# Substitutions in a minibinder against molybdenum cofactor biosynthesis protein MoaD

The target was molybdenum cofactor biosynthesis protein MoaD from a hydrocarbon metagenome.

Target sequence: MKVNLRFFARFRELIGTEVEVDAEDGATVADAIRQACAGSPEGRAAIFSDSGTFQEHVILMLNGKRLDAGIAADTKVADGDLIAVFPPVAGG

Starting binder sequence: DNASKKKLKKLAKAIIKIIDKAKKNGSDLKSAIKIIRKFVKKMAVISEDVSEEVEEKVEELEEEADEMKDSPAGLSIFKELLINFLSSLN

Predicted structure:
Amino acid sequence: MKVNLRFFARFRELIGTEVEVDAEDGATVADAIRQACAGSPEGRAAIFSDSGTFQEHVILMLNGKRLDAGIAADTKVADGDLIAVFPPVAGG
Amino acid sequence: DNASKKKLKKLAKAIIKIIDKAKKNGSDLKSAIKIIRKFVKKMAVISEDVSEEVEEKVEELEEEADEMKDSPAGLSIFKELLINFLSSLN
């Protein structure tokens, strides 16, 4: 199934503006983001901690609705889903 | 330049209201996007009077407005960008 990811600000520079992934049945939002980062070790490190959880205050949206990072590991994707990934705002 | 920051905040908030109305209505997305792009261009001019850092951030908003998907999800994503921008202005 096809899932589109959009990355913003420094994630855009590290990974790319828009990435389409071919996700397997049962894949989660976290799985899709991890798959999109496969070619960018720096991008992966910016989004995920060493333990594999999301970095603090990373903002996720699924189809235009905000999604808690803790829930993203359990939220399955569907064909045609749009995931948006934003860095934390308070980092000025 | 405090006055220029206030103008940027007002314009960003006006765009958020346009997005909220367009999502509620469901049928005016193209019109809303056109207006949003016009407002972001005004922000770009005003940002020149604030700082290079703010000007660069508004240039990114211009690119995102041009690339915005014509859908409620695309508008919601752009709204999140504006909220982040407003936070960066203090």

All structures and binding effects described here were computed, and none was measured.

## 1. N84H

N84H was predicted to bind far better than the starting design and became the template. In binder helix 4, asparagine had packed only against target V89. Histidine kept that contact, reached target F86 and hydrogen-bonded to the target's P87 backbone, suggesting that a polar ring suited this partly hydrophobic site. Binder E60 also engaged target F8, A9 and R12, while binder E67 lost its salt bridge to R12.

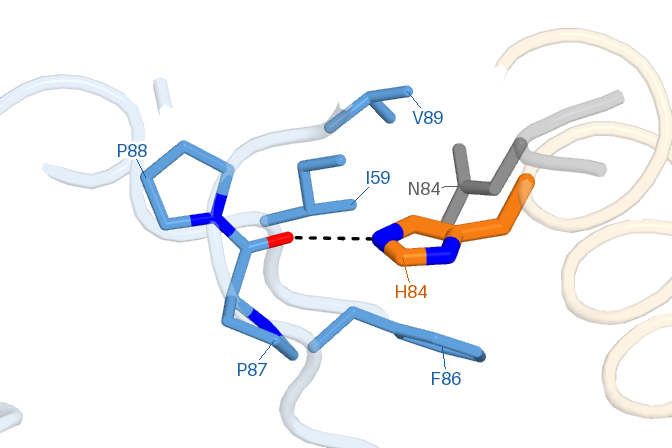
N84H near target F86, P87 and V89, with the old side chain gray, the new one orange and target residues blue. Throughout, dashed lines are the polar contacts of just the one model drawn; the text goes by what most predictions agree on, which may be fewer bonds.

## 2. K69S/A73G/E80L

Predicted binding was greatly reduced by K69S/A73G/E80L, which could not be placed reliably on the target. In the template, binder K69 had paired with target E18, A73 had touched target N63, and E80 had met target M61, F86 and R66. Glycine may have destabilized helix 4, but the individual effects were unresolved.

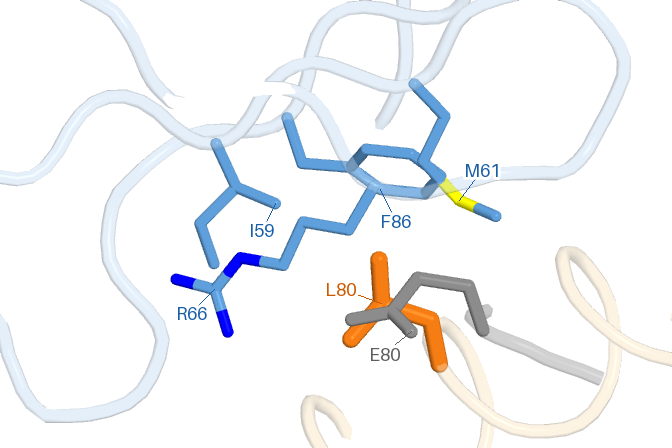
E80L beside target I59, M61, R66 and F86.

## 3. N2L/E60D/E80M

N2L/E60D/E80M came out far behind in the prediction, with no dependable binding arrangement. Binder N2 had no steady target contact, whereas E60 and E80 had formed salt bridges with target R12 and R66, respectively. No single substitution could be blamed.

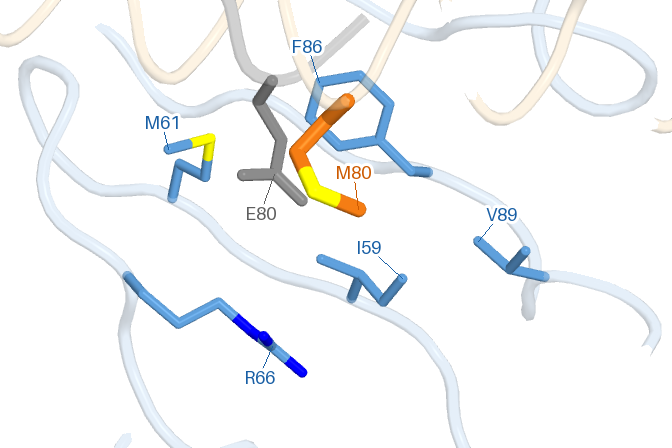
E80M among target I59, M61, R66, F86 and V89.

## 4. E60D

On its own, E60D was predicted to be harmful. Aspartate in binder helix 3 retained the salt bridge to target R12 but lost the packing on target F8 and the hydrogen bond to the A9 backbone. Binder H84 also left target F86. Charge alone seemed insufficient without glutamate's extra methylene.

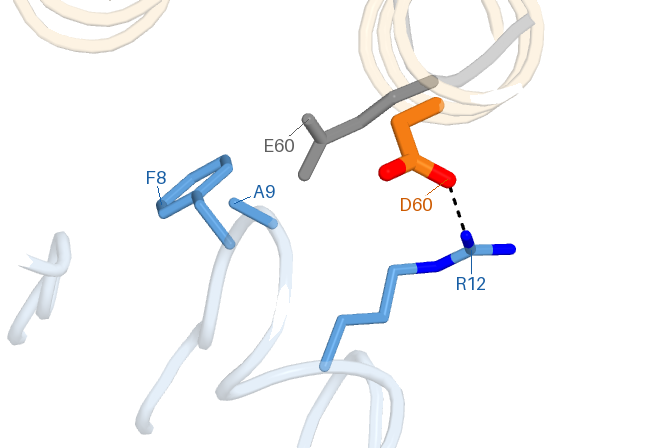
E60D next to target F8, A9 and R12.

## 5. K23I/E60D/E64D

The K23I/E60D/E64D candidate was predicted to bind much worse. Binder D60 only grazed target A9 and R12, while D64 stayed against target F8 but switched its salt bridge from R6 to R12. Binder position 23 remained off the interface. Shortening both acids probably impaired the fit of helix 3.

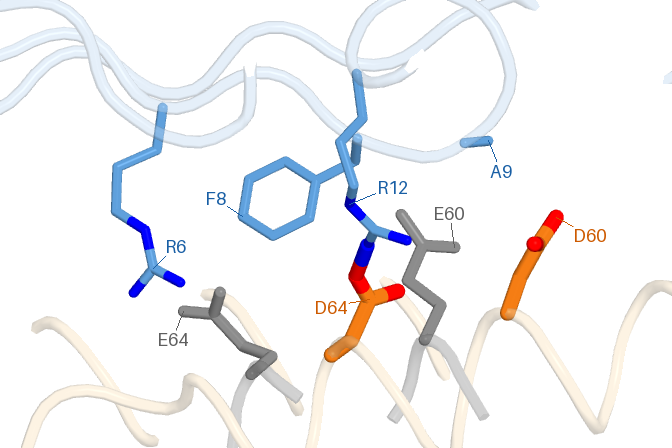
E60D and E64D with target R6, F8, A9 and R12.

## 6. E63P/E67H/L81F

E63P/E67H/L81F was predicted to be very harmful, and its placement was uncertain. It removed the binder acids paired with target R12 and R6 and enlarged a leucine that had rested on target F8 and F86. Proline, which lacks a backbone amide hydrogen, may also have distorted helix 3.

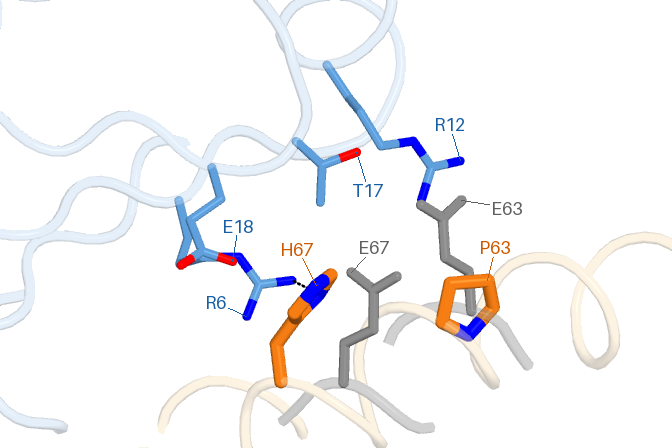
E67H and E63P near target R6, R12, T17 and E18.

## 7. I77M

Despite retaining hydrophobicity, I77M was predicted to bind far worse and yielded no trustworthy model of the complex. Binder I77, in helix 4, had packed against target F8, M61, L82 and A84. This patch apparently required a particular shape, which the longer, unbranched methionine did not supply.

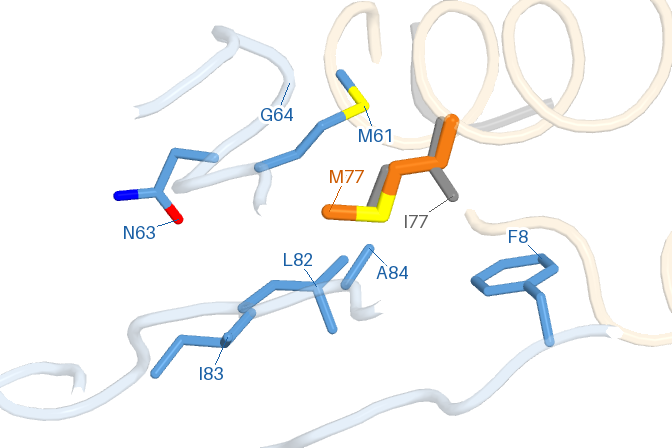
I77M amid target residues including F8, M61, L82 and A84.

## 8. E60F/K69H/E80D

With E60F/K69H/E80D, predicted binding was sharply reduced and no convincing orientation emerged. The binder residues replaced had formed salt bridges with target R12, E18 and R66, respectively. Phenylalanine could not reproduce the polar interactions of E60, although its share of the loss was unknown.

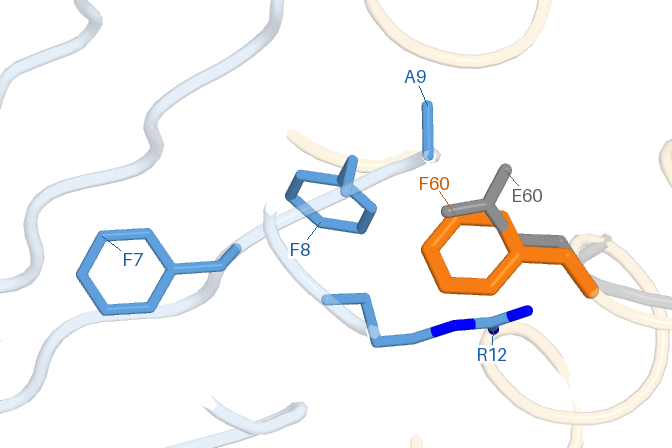
E60F, laid onto the template's pose, with target F7, F8, A9 and R12.

## 9. E63L/E67M/A73Q

E63L/E67M/A73Q came out behind in the prediction. Binder L63 scarcely reached target R12, M67 packed on target T17 instead of pairing with R6, and Q73 kept alanine's contact with target N63. The lost salt bridges may have contributed, as may the departure of binder E60 and H84 from target F8 and F86.

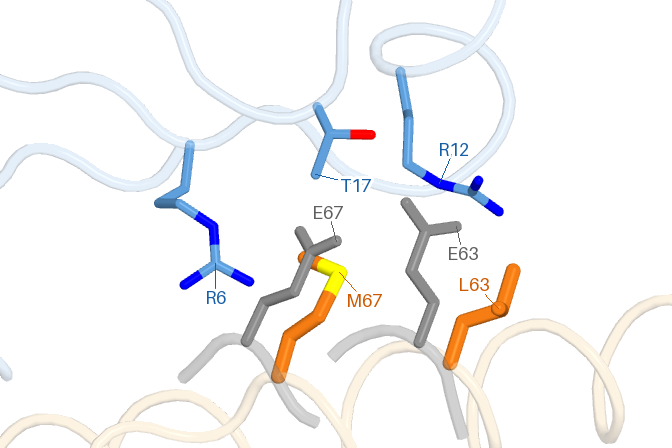
E67M and E63L beside target R6, R12 and T17.

## 10. V45K/G74N/E80M

Predicted binding was greatly improved by V45K/G74N/E80M, which became the template. Binder M80 gave up glutamate's salt bridge with target R66 and packed on I59 as well as M61 and F86, a plausible match for a flexible, nonpolar side chain. Binder N74 brushed target R6 and L82 and K45 made no steady contact, while H84 gained packing on target P87. Methionine could not take sole credit, particularly as it had also appeared in candidate 3.

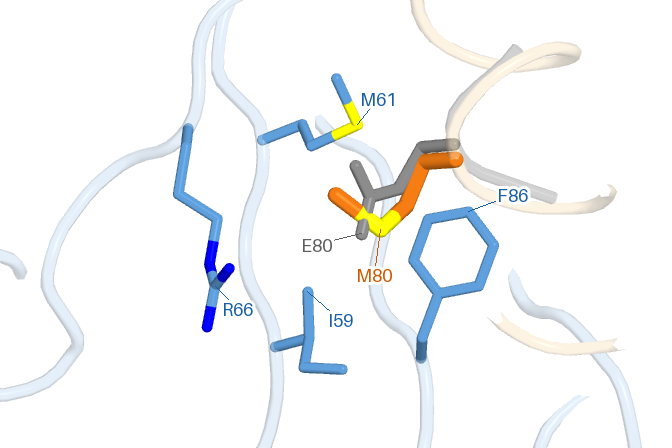
E80M against target I59, M61, R66 and F86.

## 11. S88T

S88T was predicted to bind worse. Neither serine nor threonine at this position in binder helix 4 touched the target consistently, so the contacts did not explain the result.

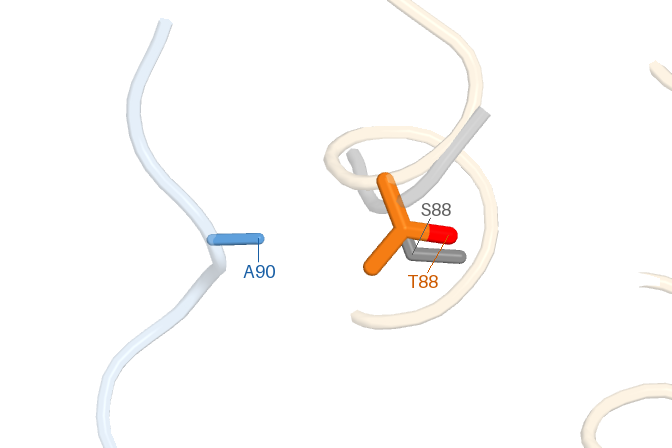
S88T near target A90.

## 12. A73N/I77R/N90I

A73N/I77R/N90I fell far behind in the prediction and had no well-defined bound position. Binder A73 had contacted target N63, and N90 had only skimmed target G92. The likeliest liability was arginine at binder position 77, which brought a long, charged side chain to the nonpolar site formed by target F8, L82 and A84.

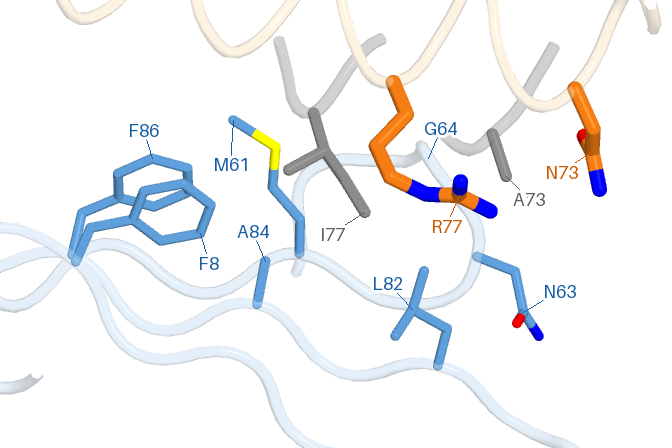
I77R and A73N with target residues including F8, N63, L82 and A84.

## 13. M80V

M80V was predicted to be harmful. Valine on the binder still touched target M61 and F86 but no longer reached I59, and the added contact between binder I77 and target M61 evidently did not compensate. Methionine's length appeared to matter, although valine's lower helix propensity may also have contributed.

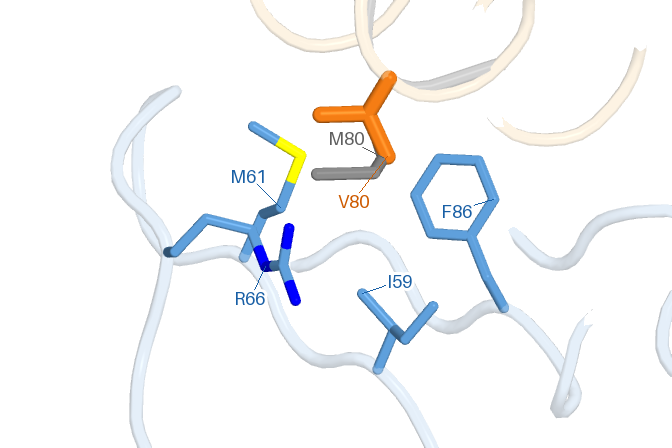
M80V facing target I59, M61, R66 and F86.

## 14. E56K/F78Y/S87A

E56K/F78Y/S87A was predicted to bind better and was adopted as the template. Binder A87 packed on target V89, as serine had, and positions 56 and 78 had no steady target contact before or after. Alanine favors helices and might have suited the nonpolar valine, but the contacts left the gain unexplained.

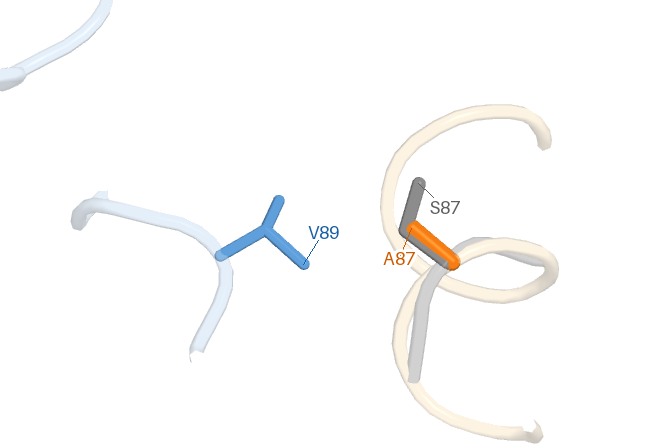
S87A beside target V89.

## 15. E63P/I77L/L81Q

Predicted binding was strongly reduced for E63P/I77L/L81Q. Binder L77 kept isoleucine's partners and added target M61, but Q81 lost target F86 and P63 lost the salt bridge to target R12. Binder E60 and E64 also shed contacts, consistent with proline disturbing helix 3, although that effect was not isolated.

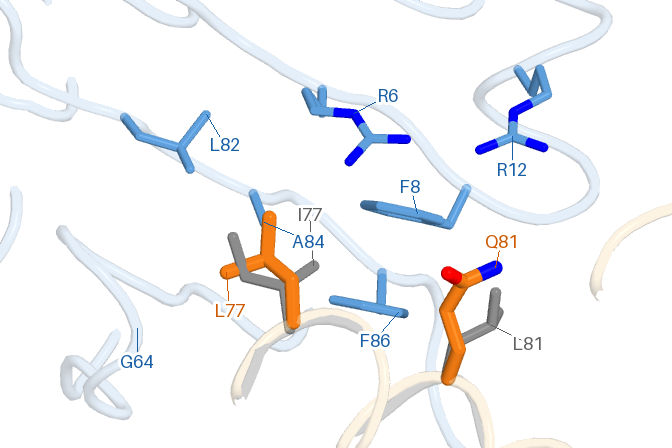
I77L and L81Q with target residues including F8, L82, A84 and F86.

## 16. E60G/E64F/I77V

The E60G/E64F/I77V candidate was predicted to bind far worse. Binder G60 retained only a glancing contact with target R12, F64 packed on target R6 in place of salt bridges to R6 and R12, and V77 fell short of target L82. Both the polar and nonpolar parts of the interface seemed to suffer.

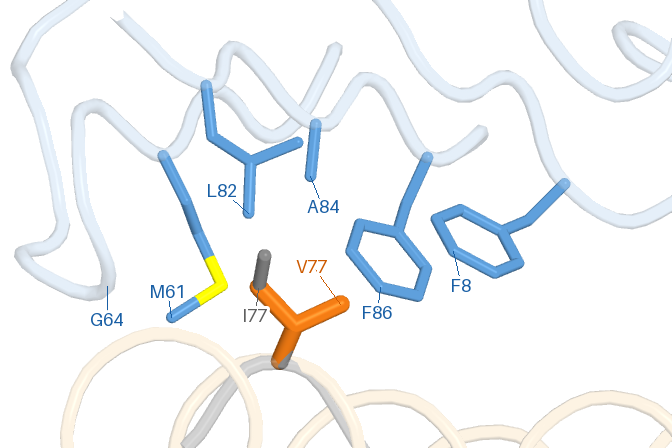
I77V near target residues including F8, L82 and A84.

## 17. E64D

E64D alone came out behind in the prediction. The shorter binder acid still paired with target R12 but lost the salt bridge to R6 and the packing on F8 and R12. Neighboring binder E63 also lost its bridge to R12, so aspartate may have disrupted the arrangement around that arginine.

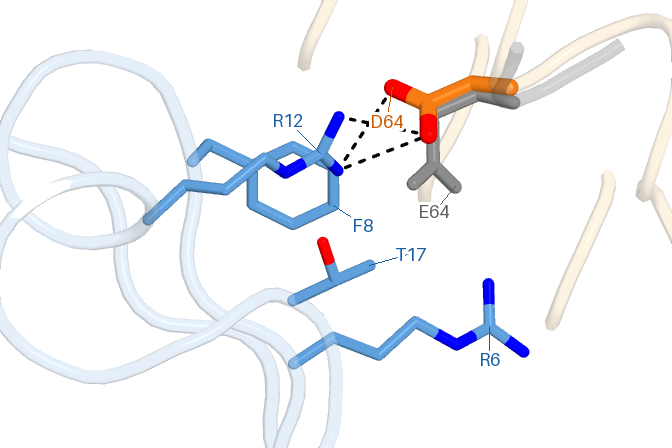
E64D among target R6, F8, R12 and T17.

## 18. E63D/E64G/L81A

Predicted binding was essentially unchanged by E63D/E64G/L81A, and the template was retained. Binder D63 preserved the salt bridge to target R12, and A81 still touched target F8 and F86. Binder G64 lost all steady target contact, perhaps offset by a new hydrogen bond from binder N74 to target R6. E64 was thus dispensable in this combination, suggesting that lost contacts alone did not explain the cost of E64D.

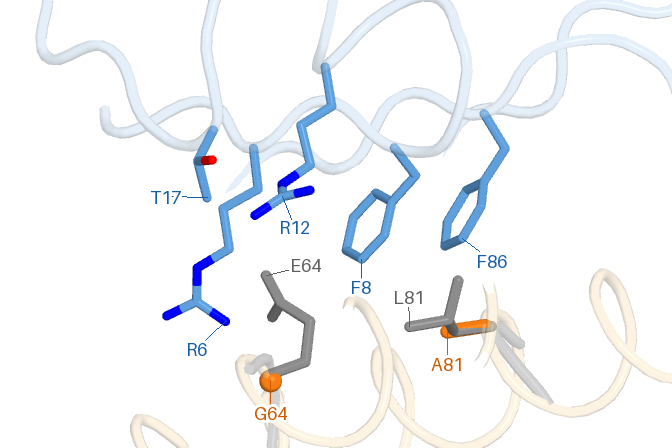
L81A and E64G with target R6, F8, R12, T17 and F86.

## Final design and target preferences

Candidate 14 was the best overall, carrying V45K, E56K, G74N, F78Y, E80M, N84H and S87A. It was predicted to bind far better than the starting design, with a confidently modelled interface.

Final binder sequence: DNASKKKLKKLAKAIIKIIDKAKKNGSDLKSAIKIIRKFVKKMAKISEDVSEEVEKKVEELEEEADEMKDSPANLSIYKMLLIHFLASLN

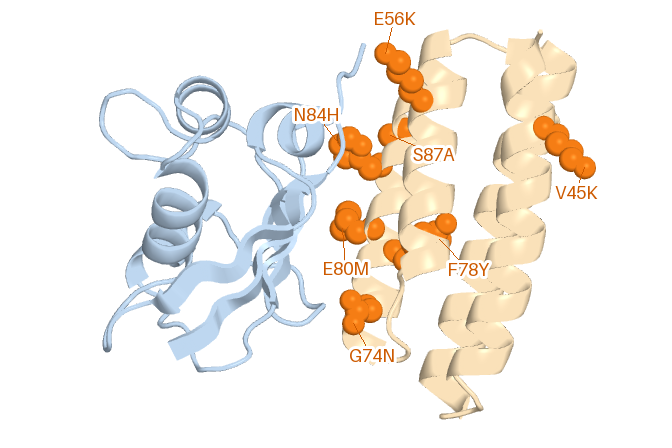
The final complex, with the target pale blue, the binder pale orange and side chains differing from the start shown as orange spheres.

The predictions favored a binder whose helix 4 covered the target's hydrophobic strand surface. Isoleucine was preferred at binder position 77, against target F8, L82 and A84, and methionine at 80, long enough to reach target I59 as well as M61 and F86. Histidine at binder position 84 combined packing with a hydrogen bond to the target's P87 backbone. Binder position 81 accepted leucine or, in one combination, alanine.

On helix 3, the predictions favored acids facing target R6 and R12. Binder position 60 called for glutamate, which spanned target F8, A9 and R12. Either acid appeared acceptable at binder position 63, while at 64 glutamate was preferred to aspartate but was not indispensable.

The substitutions most clearly disfavored in the predictions were E60D, E64D, I77M, M80V and S88T, each tested alone. Proline within helix 3 and a charge at binder position 77 also appeared best avoided, although they were tested only alongside other changes.